A nanobody against a bacterial DNA-binding protein

A leucine sits in a helix near the end of our target, a bacterial DNA-binding protein, and the starting nanobody was modelled right over it. Every structure and effect on binding here came from a prediction, so take them as plausible estimates that nobody measured.

The target was: MYRYQLPDRAPLPEILPTDEAAAAINRKPQTLRKWACLENGPIRPVRINGRLAWRVADLMALLRGEVA

The starting nanobody was: EVQLVESGGGVVQPGGSLRLSCAASGFTVSSNILYWYRQAAGIERELIASISPAGGTLYVKSVKGRFTISRDNSENTMYLQMNSLRAEDTGLYYCAKPKAPPYDYYYGNKEDWAYWGQGTLVTVSS

Co-folded model of the target and the binder:
Amino acid sequence: MYRYQLPDRAPLPEILPTDEAAAAINRKPQTLRKWACLENGPIRPVRINGRLAWRVADLMALLRGEVA
Amino acid sequence: EVQLVESGGGVVQPGGSLRLSCAASGFTVSSNILYWYRQAAGIERELIASISPAGGTLYVKSVKGRFTISRDNSENTMYLQMNSLRAEDTGLYYCAKPKAPPYDYYYGNKEDWAYWGQGTLVTVSS
């Protein structure tokens, strides 16, 4: 299970692109893009090859009401 | 009145399959984010799968690839297809509907945050 920033050559955590992440939590992709830009949303994305990605563990925690 | 009724639980051998149903009333299944939770003995309920109105799904790692959440709008029912069952999948399975969108509250999601069914028992034993 990998939910943290990875050491070299470790498998990446399970992630989704912005459009799929937004659909999973019943939000518009623009909402997630604003969270990424303003850095004040309930979860933070990571960048994979310059593209935004959202950890499934963070999306699940958001649905549980557990993000801070 | 919102109600959720789970069914389809039972005793199954490892490697077996079950399909759980969550019959809903008082709201439309396709217009709500809905959850499956499970609870093993001595453990808190844990979210295992979700489905959103847009059809987006999430699964915890331990069930991904084995379980599939779905819904049937004509029957106003959500389903959980469980394949390749393991002993650790044993527990009481609940469907849940949040009372408010969980990501819209800033910290108001307390102990009474959802409607729950009574649960349906799944036992995986050899």

Numbering runs sequentially along each chain, without an antibody scheme. That leucine is target L63, and binder I33, Y35 and P102 gathered around it. Binder L47 lay against target M60 and R64, while binder K64 and D104 formed salt bridges with target E14 and R27.

We begin in CDR3, where the Y106D change was predicted to hurt binding badly. The tyrosine had no stable contact with the target, yet with aspartate the binder could not be placed reliably. The contacts do not explain this.

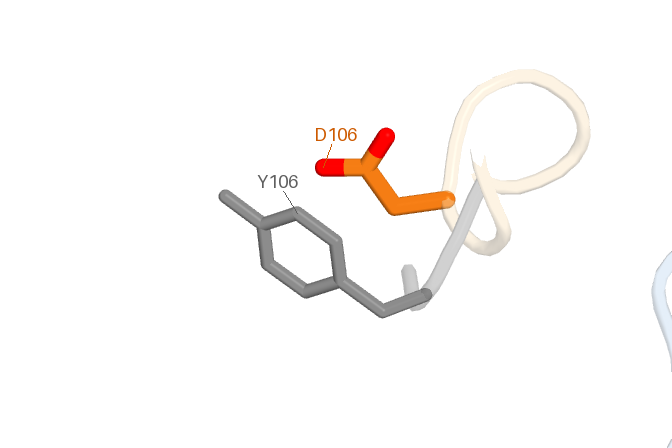
Y106D on the earlier pose, with the old side chain gray and the new one orange; target residues, blue in close-ups, are too distant to appear here. Each close-up shows one of several predicted models, with close polar atoms joined by dashes; the text follows the consensus of the predictions, so the two can differ.

What S52F, in CDR2, did to predicted binding was weaken it greatly. The serine had hydrogen-bonded to the backbone of target A23 and rested against A24. Phenylalanine gave no dependable pose, perhaps because it lacks the hydroxyl and needs much more room.

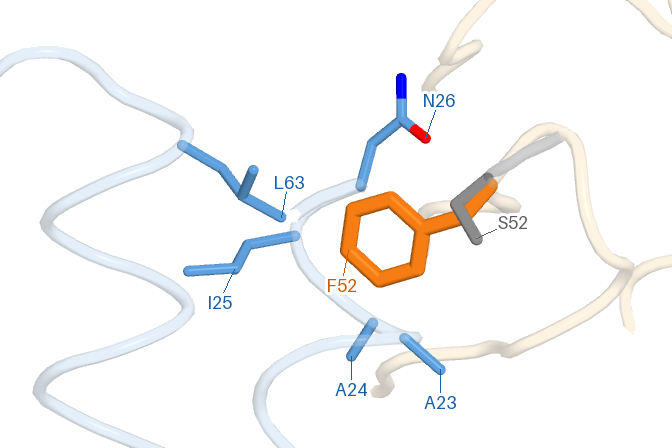
S52F on the earlier pose, with target A23, A24 and N26.

It seemed from the modelling that the Y59W variant bound less strongly than the best design so far, still the starting one. This CDR2 tyrosine only grazed target V56 and M60. Tryptophan left the placement uncertain, so its larger ring may have fitted poorly.

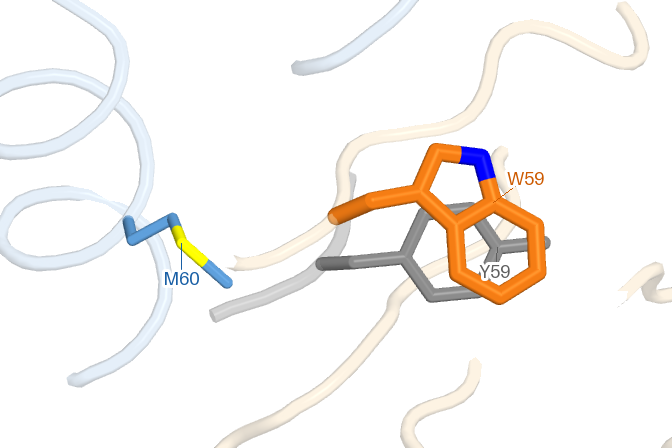
Y59W beside target M60.

Carrying S31D/P102I/E111A, the binder was predicted to bind far worse, and it found no clear pose. Of these positions, only P102 in CDR3 had a steady contact, with target L63. Replacing a rigid proline could reshape the loop, but the blame cannot be assigned to one substitution.

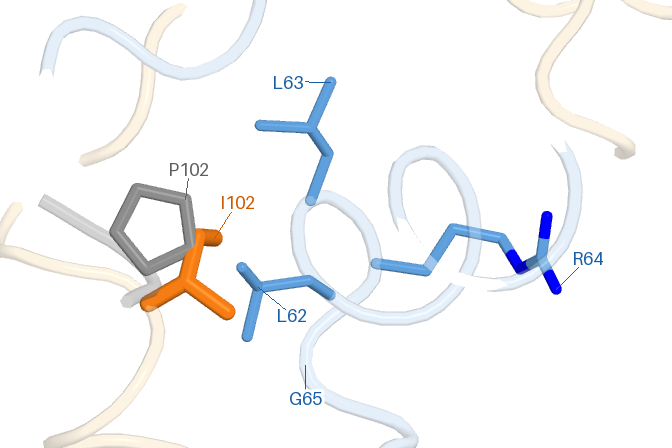
P102I on the earlier pose, with target L62, L63 and R64.

The P53S change in CDR2 helped predicted binding. Proline had simply leaned on target N26, whereas serine hydrogen-bonded to it, with backbone participating too. Serine offers a hydroxyl and a backbone NH that proline lacks, which plausibly suited the asparagine. This variant became the best design so far.

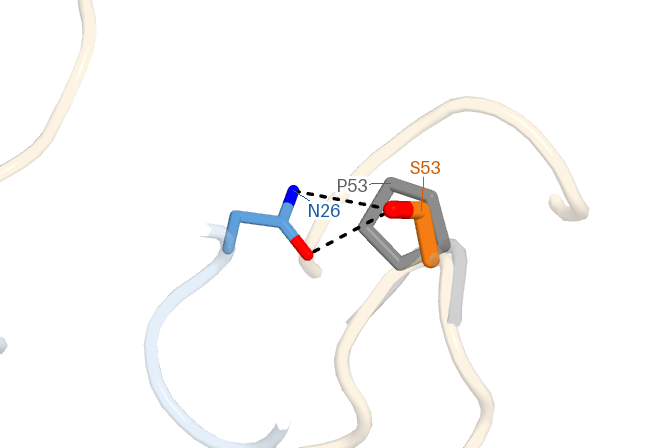
P53S beside target N26.

What P102Y did to the computed binding of that design was weaken it sharply. Proline had rested on target L63, and with tyrosine no trustworthy arrangement emerged. The loop, as it then stood, may not have accommodated the ring.

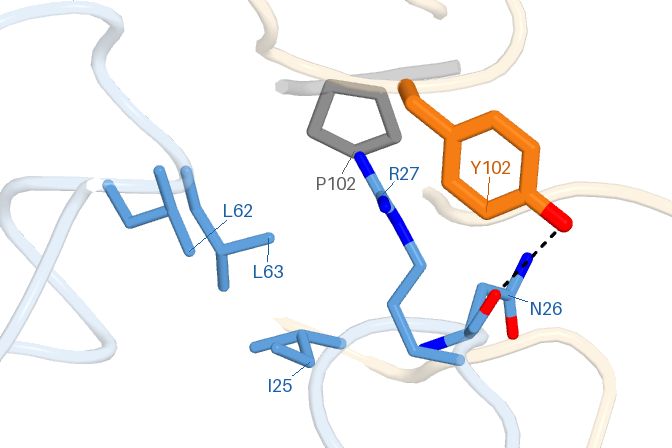
P102Y with target I25, R27, L62 and L63.

The W113F variant appeared, in the prediction, to bind more strongly than the best design so far. This CDR3 tryptophan had no lasting target contact, while phenylalanine just reached target L63. The pose shifted, and binder Y103 lost its packing against target P42. Perhaps the smaller ring let the binder settle differently, since so light a touch explains little. W113F was kept alongside P53S.

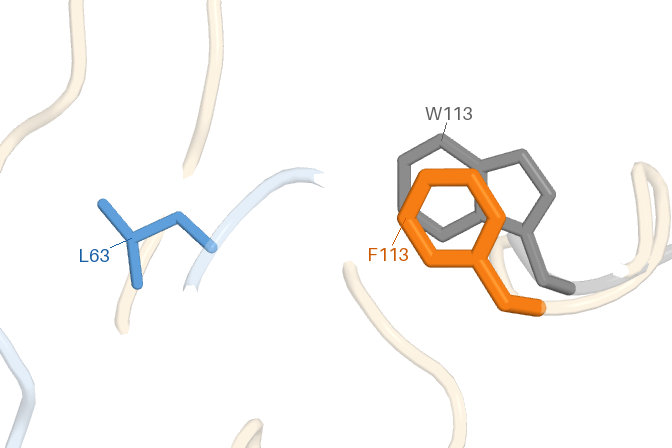
W113F near target L63.

Carrying G108A in CDR3, the binder was expected to bind much worse. Glycine had brushed target G65, and alanine left the pose unresolved. Even a methyl group can restrict how a loop turns, which may have mattered in this version of CDR3.

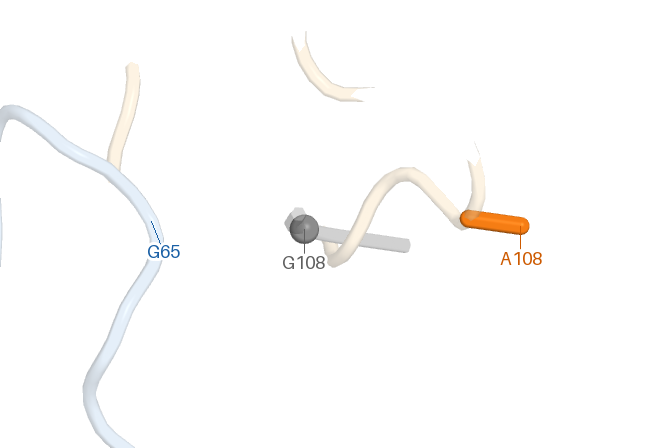
G108A on the earlier pose, near target G65.

The P102Y change, now in the presence of F113, hurt predicted binding. Tyrosine gave up the proline's packing against target L63 and only skimmed R27, apparently a poor exchange for a hydrophobic contact.

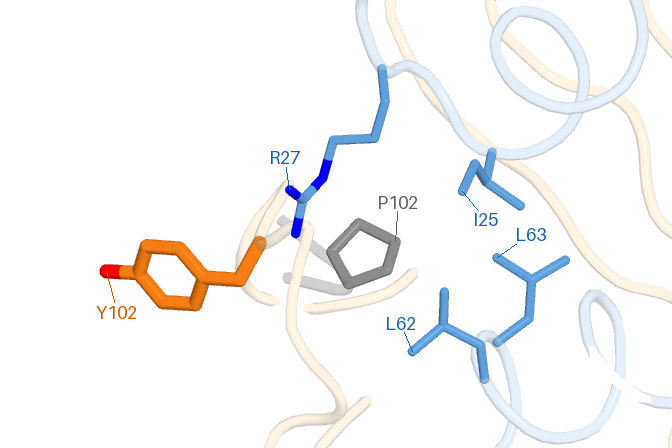
P102Y with target I25, R27, L62 and L63.

What S53P/A54G/Y105P did to modelled binding was weaken it severely, leaving no convincing pose. Restoring proline removed the serine that bonded to target N26. Binder A54 had lightly touched target A23 and N26, and Y105 had no steady partner. Lost hydrogen bonds and altered loop flexibility could both have contributed.

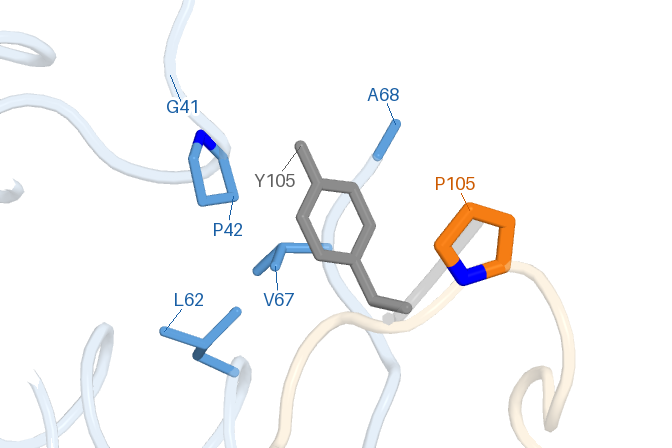
Y105P on the earlier pose, with target P42, L62 and V67.

It seemed that the Y59E variant, as computed, bound far less strongly than the best design so far. Glutamate grazed target V56 and M60 just as tyrosine had, so the contacts offer no explanation. A charge beside that nonpolar patch may have been costly.

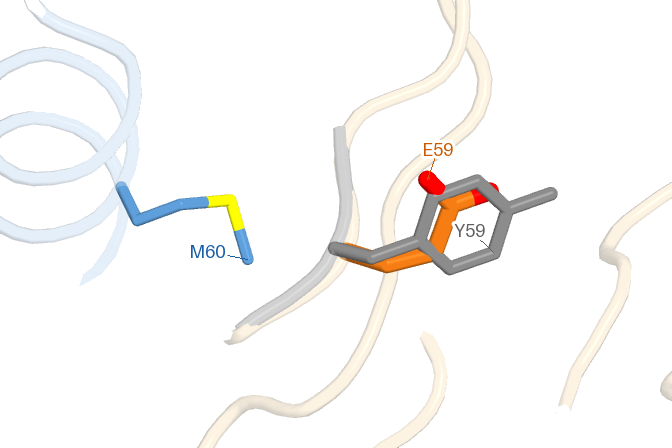
Y59E near target M60, with the old binder laid onto the new pose.

Carrying L58A in CDR2, the binder was predicted to bind far worse. Leucine had nestled among target A24, V56, L59 and M60. Alanine, which yielded no reliable placement, was probably too short to cover this hydrophobic surface.

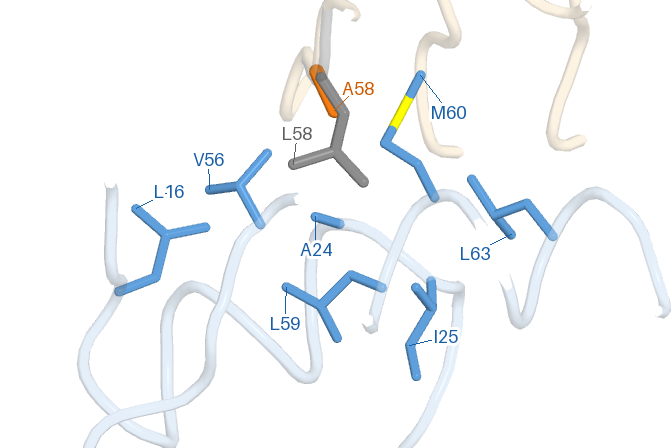
L58A on the earlier pose, with target A24, V56, L59 and M60.

The I33Y change in CDR1 did great harm to predicted binding. Isoleucine had sat against target L63, one aliphatic side chain on another. With tyrosine the pose became doubtful, suggesting that a long ring with a polar tip fitted badly.

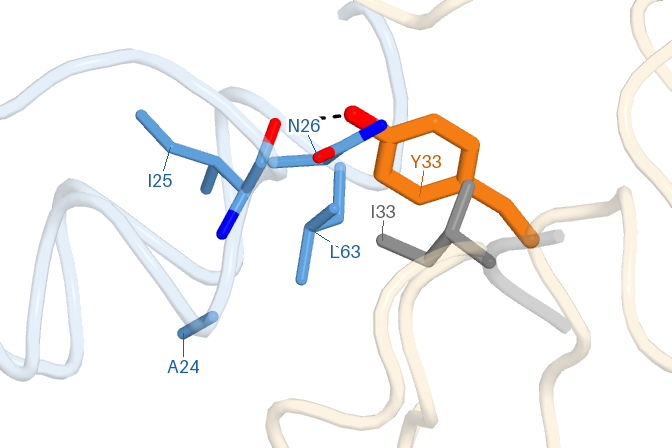
I33Y with target I25, N26 and L63.

What S52I/Y105I/G108S did to expected binding was reduce it steeply, with no settled pose. Isoleucine could not supply the hydroxyl that S52 had offered the backbone of target A23. That is a plausible cause, although Y105 and G108, the latter just touching target G65, changed too.

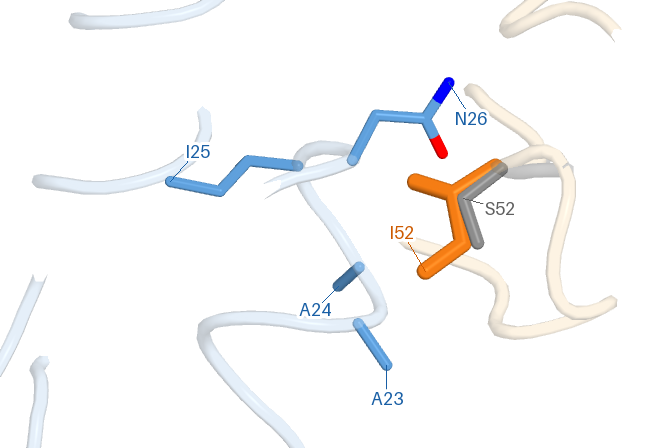
S52I on the earlier pose, with target A23, A24 and N26.

The S50N/L58M/Y105H variant seemed, by prediction, to bind much less strongly, and its position was uncertain. Binder S50 had skimmed target L63, L58 had covered the patch around target V56 and M60, and Y105 had no firm contact. Asparagine may have crowded the interface, or flexible methionine packed less well; these effects were not separated.

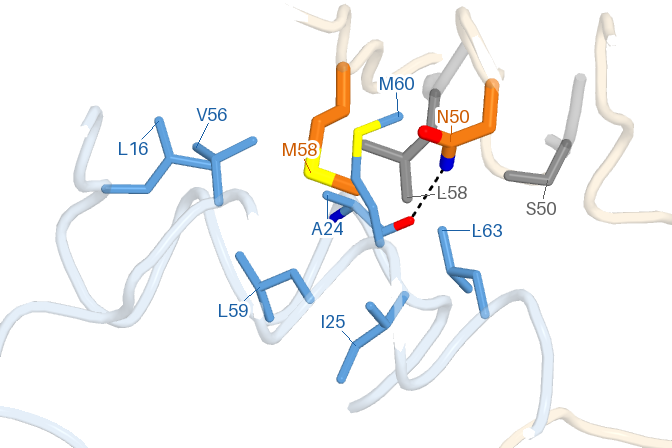
S50N/L58M with target A24, V56, L59, M60 and L63.

Carrying S52R/Y103F/Y105F, the binder was computed to bind far worse and could not be positioned with confidence. Binder Y103 had lain against target R27, and phenylalanine at least kept a ring. Arginine replaced the small serine beside target A23, which makes it a suspect, though an unproven one.

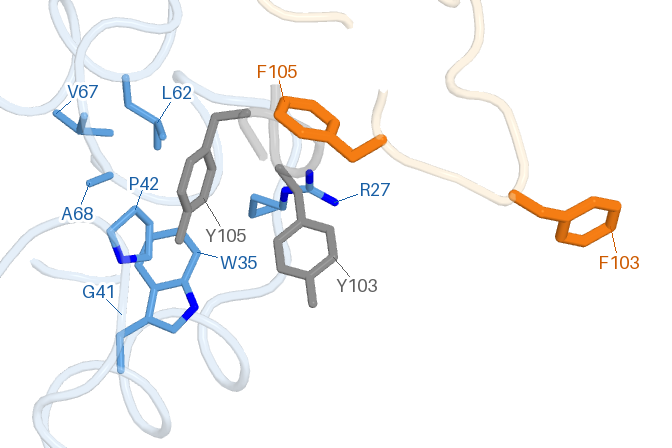
Y103F/Y105F on the earlier pose, with target R27, W35 and P42.

The S53L change hurt modelled binding greatly. Serine had hydrogen-bonded to target N26, whereas leucine produced no credible pose. As with the original proline, a nonpolar side chain seemed a poorer partner for that amide.

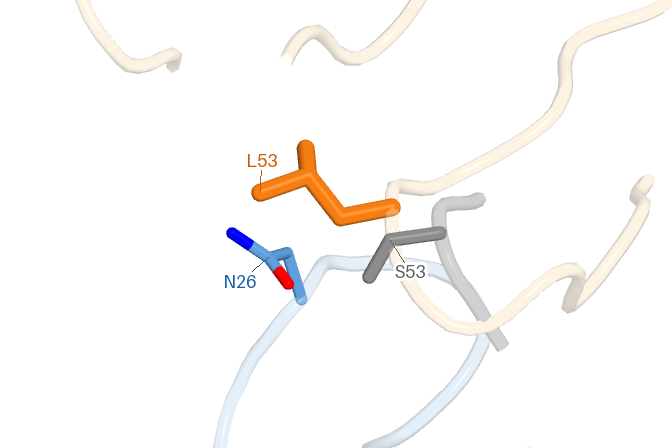
S53L beside target N26.

What A100R/P102Y/G108A, all in CDR3, did to predicted binding was strengthen it. Where proline had met only target L63, Y102 lay against I25, L62 and L63 and hydrogen-bonded to the I25 backbone. Binder position 100 had no steady contact before or after, and A108 lost the glycine's light touch on target G65. Remember that P102Y and G108A had each been unfavorable alone in this same design. The combination may have reshaped the loop so that tyrosine could fit, but no single substitution can take the credit. All three were carried forward.

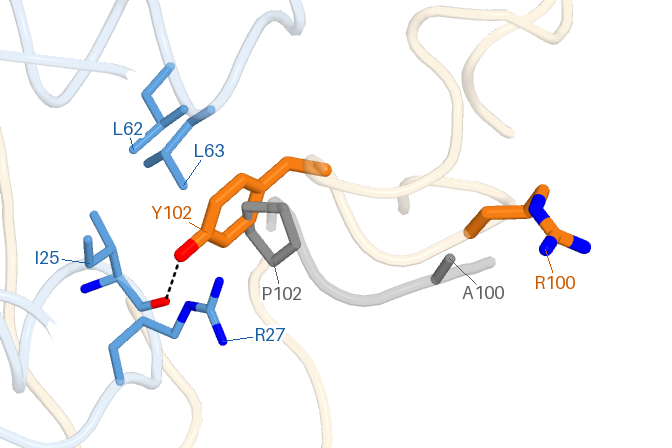
A100R/P102Y with target I25, R27, L62 and L63.

It seemed from the prediction that the G56S variant bound about as strongly as the best design so far. This CDR2 serine pressed against target A23 and A24, which glycine had only brushed. Binder K64 and F113 gained packing against target E14 and R64 respectively, while binder L58 lost target L59. The changes may have cancelled out, and G56S was not kept.

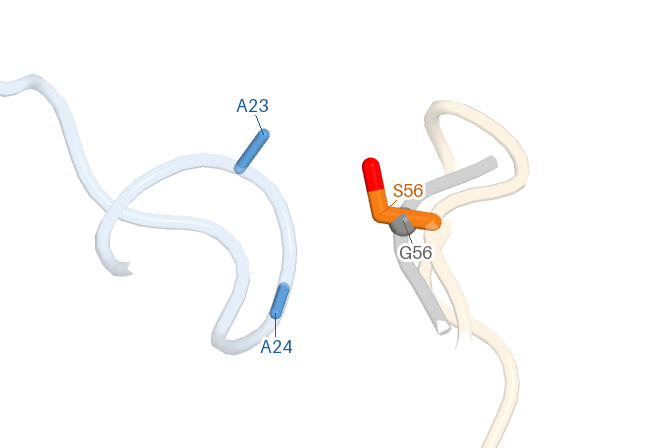
G56S with target A23 and A24.

The best design overall therefore carried P53S/A100R/P102Y/G108A/W113F. It was predicted to bind far better than the start, with moderate confidence in its modelled interface.

Its sequence was: EVQLVESGGGVVQPGGSLRLSCAASGFTVSSNILYWYRQAAGIERELIASISSAGGTLYVKSVKGRFTISRDNSENTMYLQMNSLRAEDTGLYYCAKPKRPYYDYYYANKEDFAYWGQGTLVTVSS

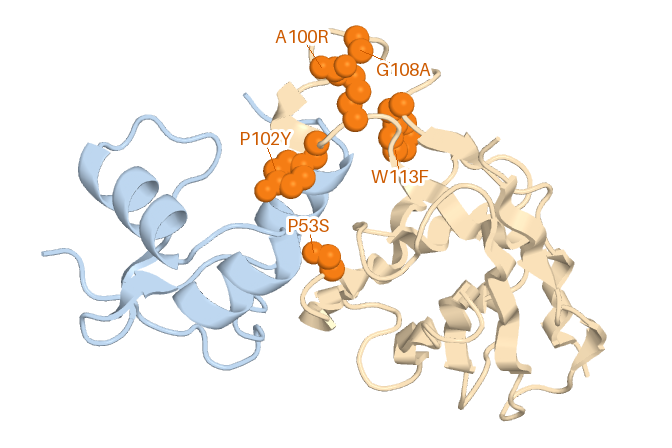
The final complex, with the target pale blue, the binder pale orange and side chains that differ from the start as orange spheres.

So what did this target want? The predictions favored hydrophobic cover for its helical surface: binder L58 over target A24, V56, L59 and M60, binder L47 and V60 against target M60, and binder Y35 on target L63, bonding to its backbone as well. Along target A23 to N26 they favored small hydrogen-bonding side chains, the serines at binder 52 and 53, with aliphatic I33 ending up against target I25 and N26. Binder K64 paired with target E14, and binder Y103 laid its ring against target R27.

In CDR3, the predictions preferred phenylalanine to tryptophan at 113, and favored tyrosine at 102 only when it came with R100 and A108. They argued against bulky replacements at binder 33, 52 and 53, shortening L58, tryptophan at 59, and acidic residues at 59 or 106. They also suggested judging loop substitutions in combination, since one that was unfavorable alone could still belong to a better design.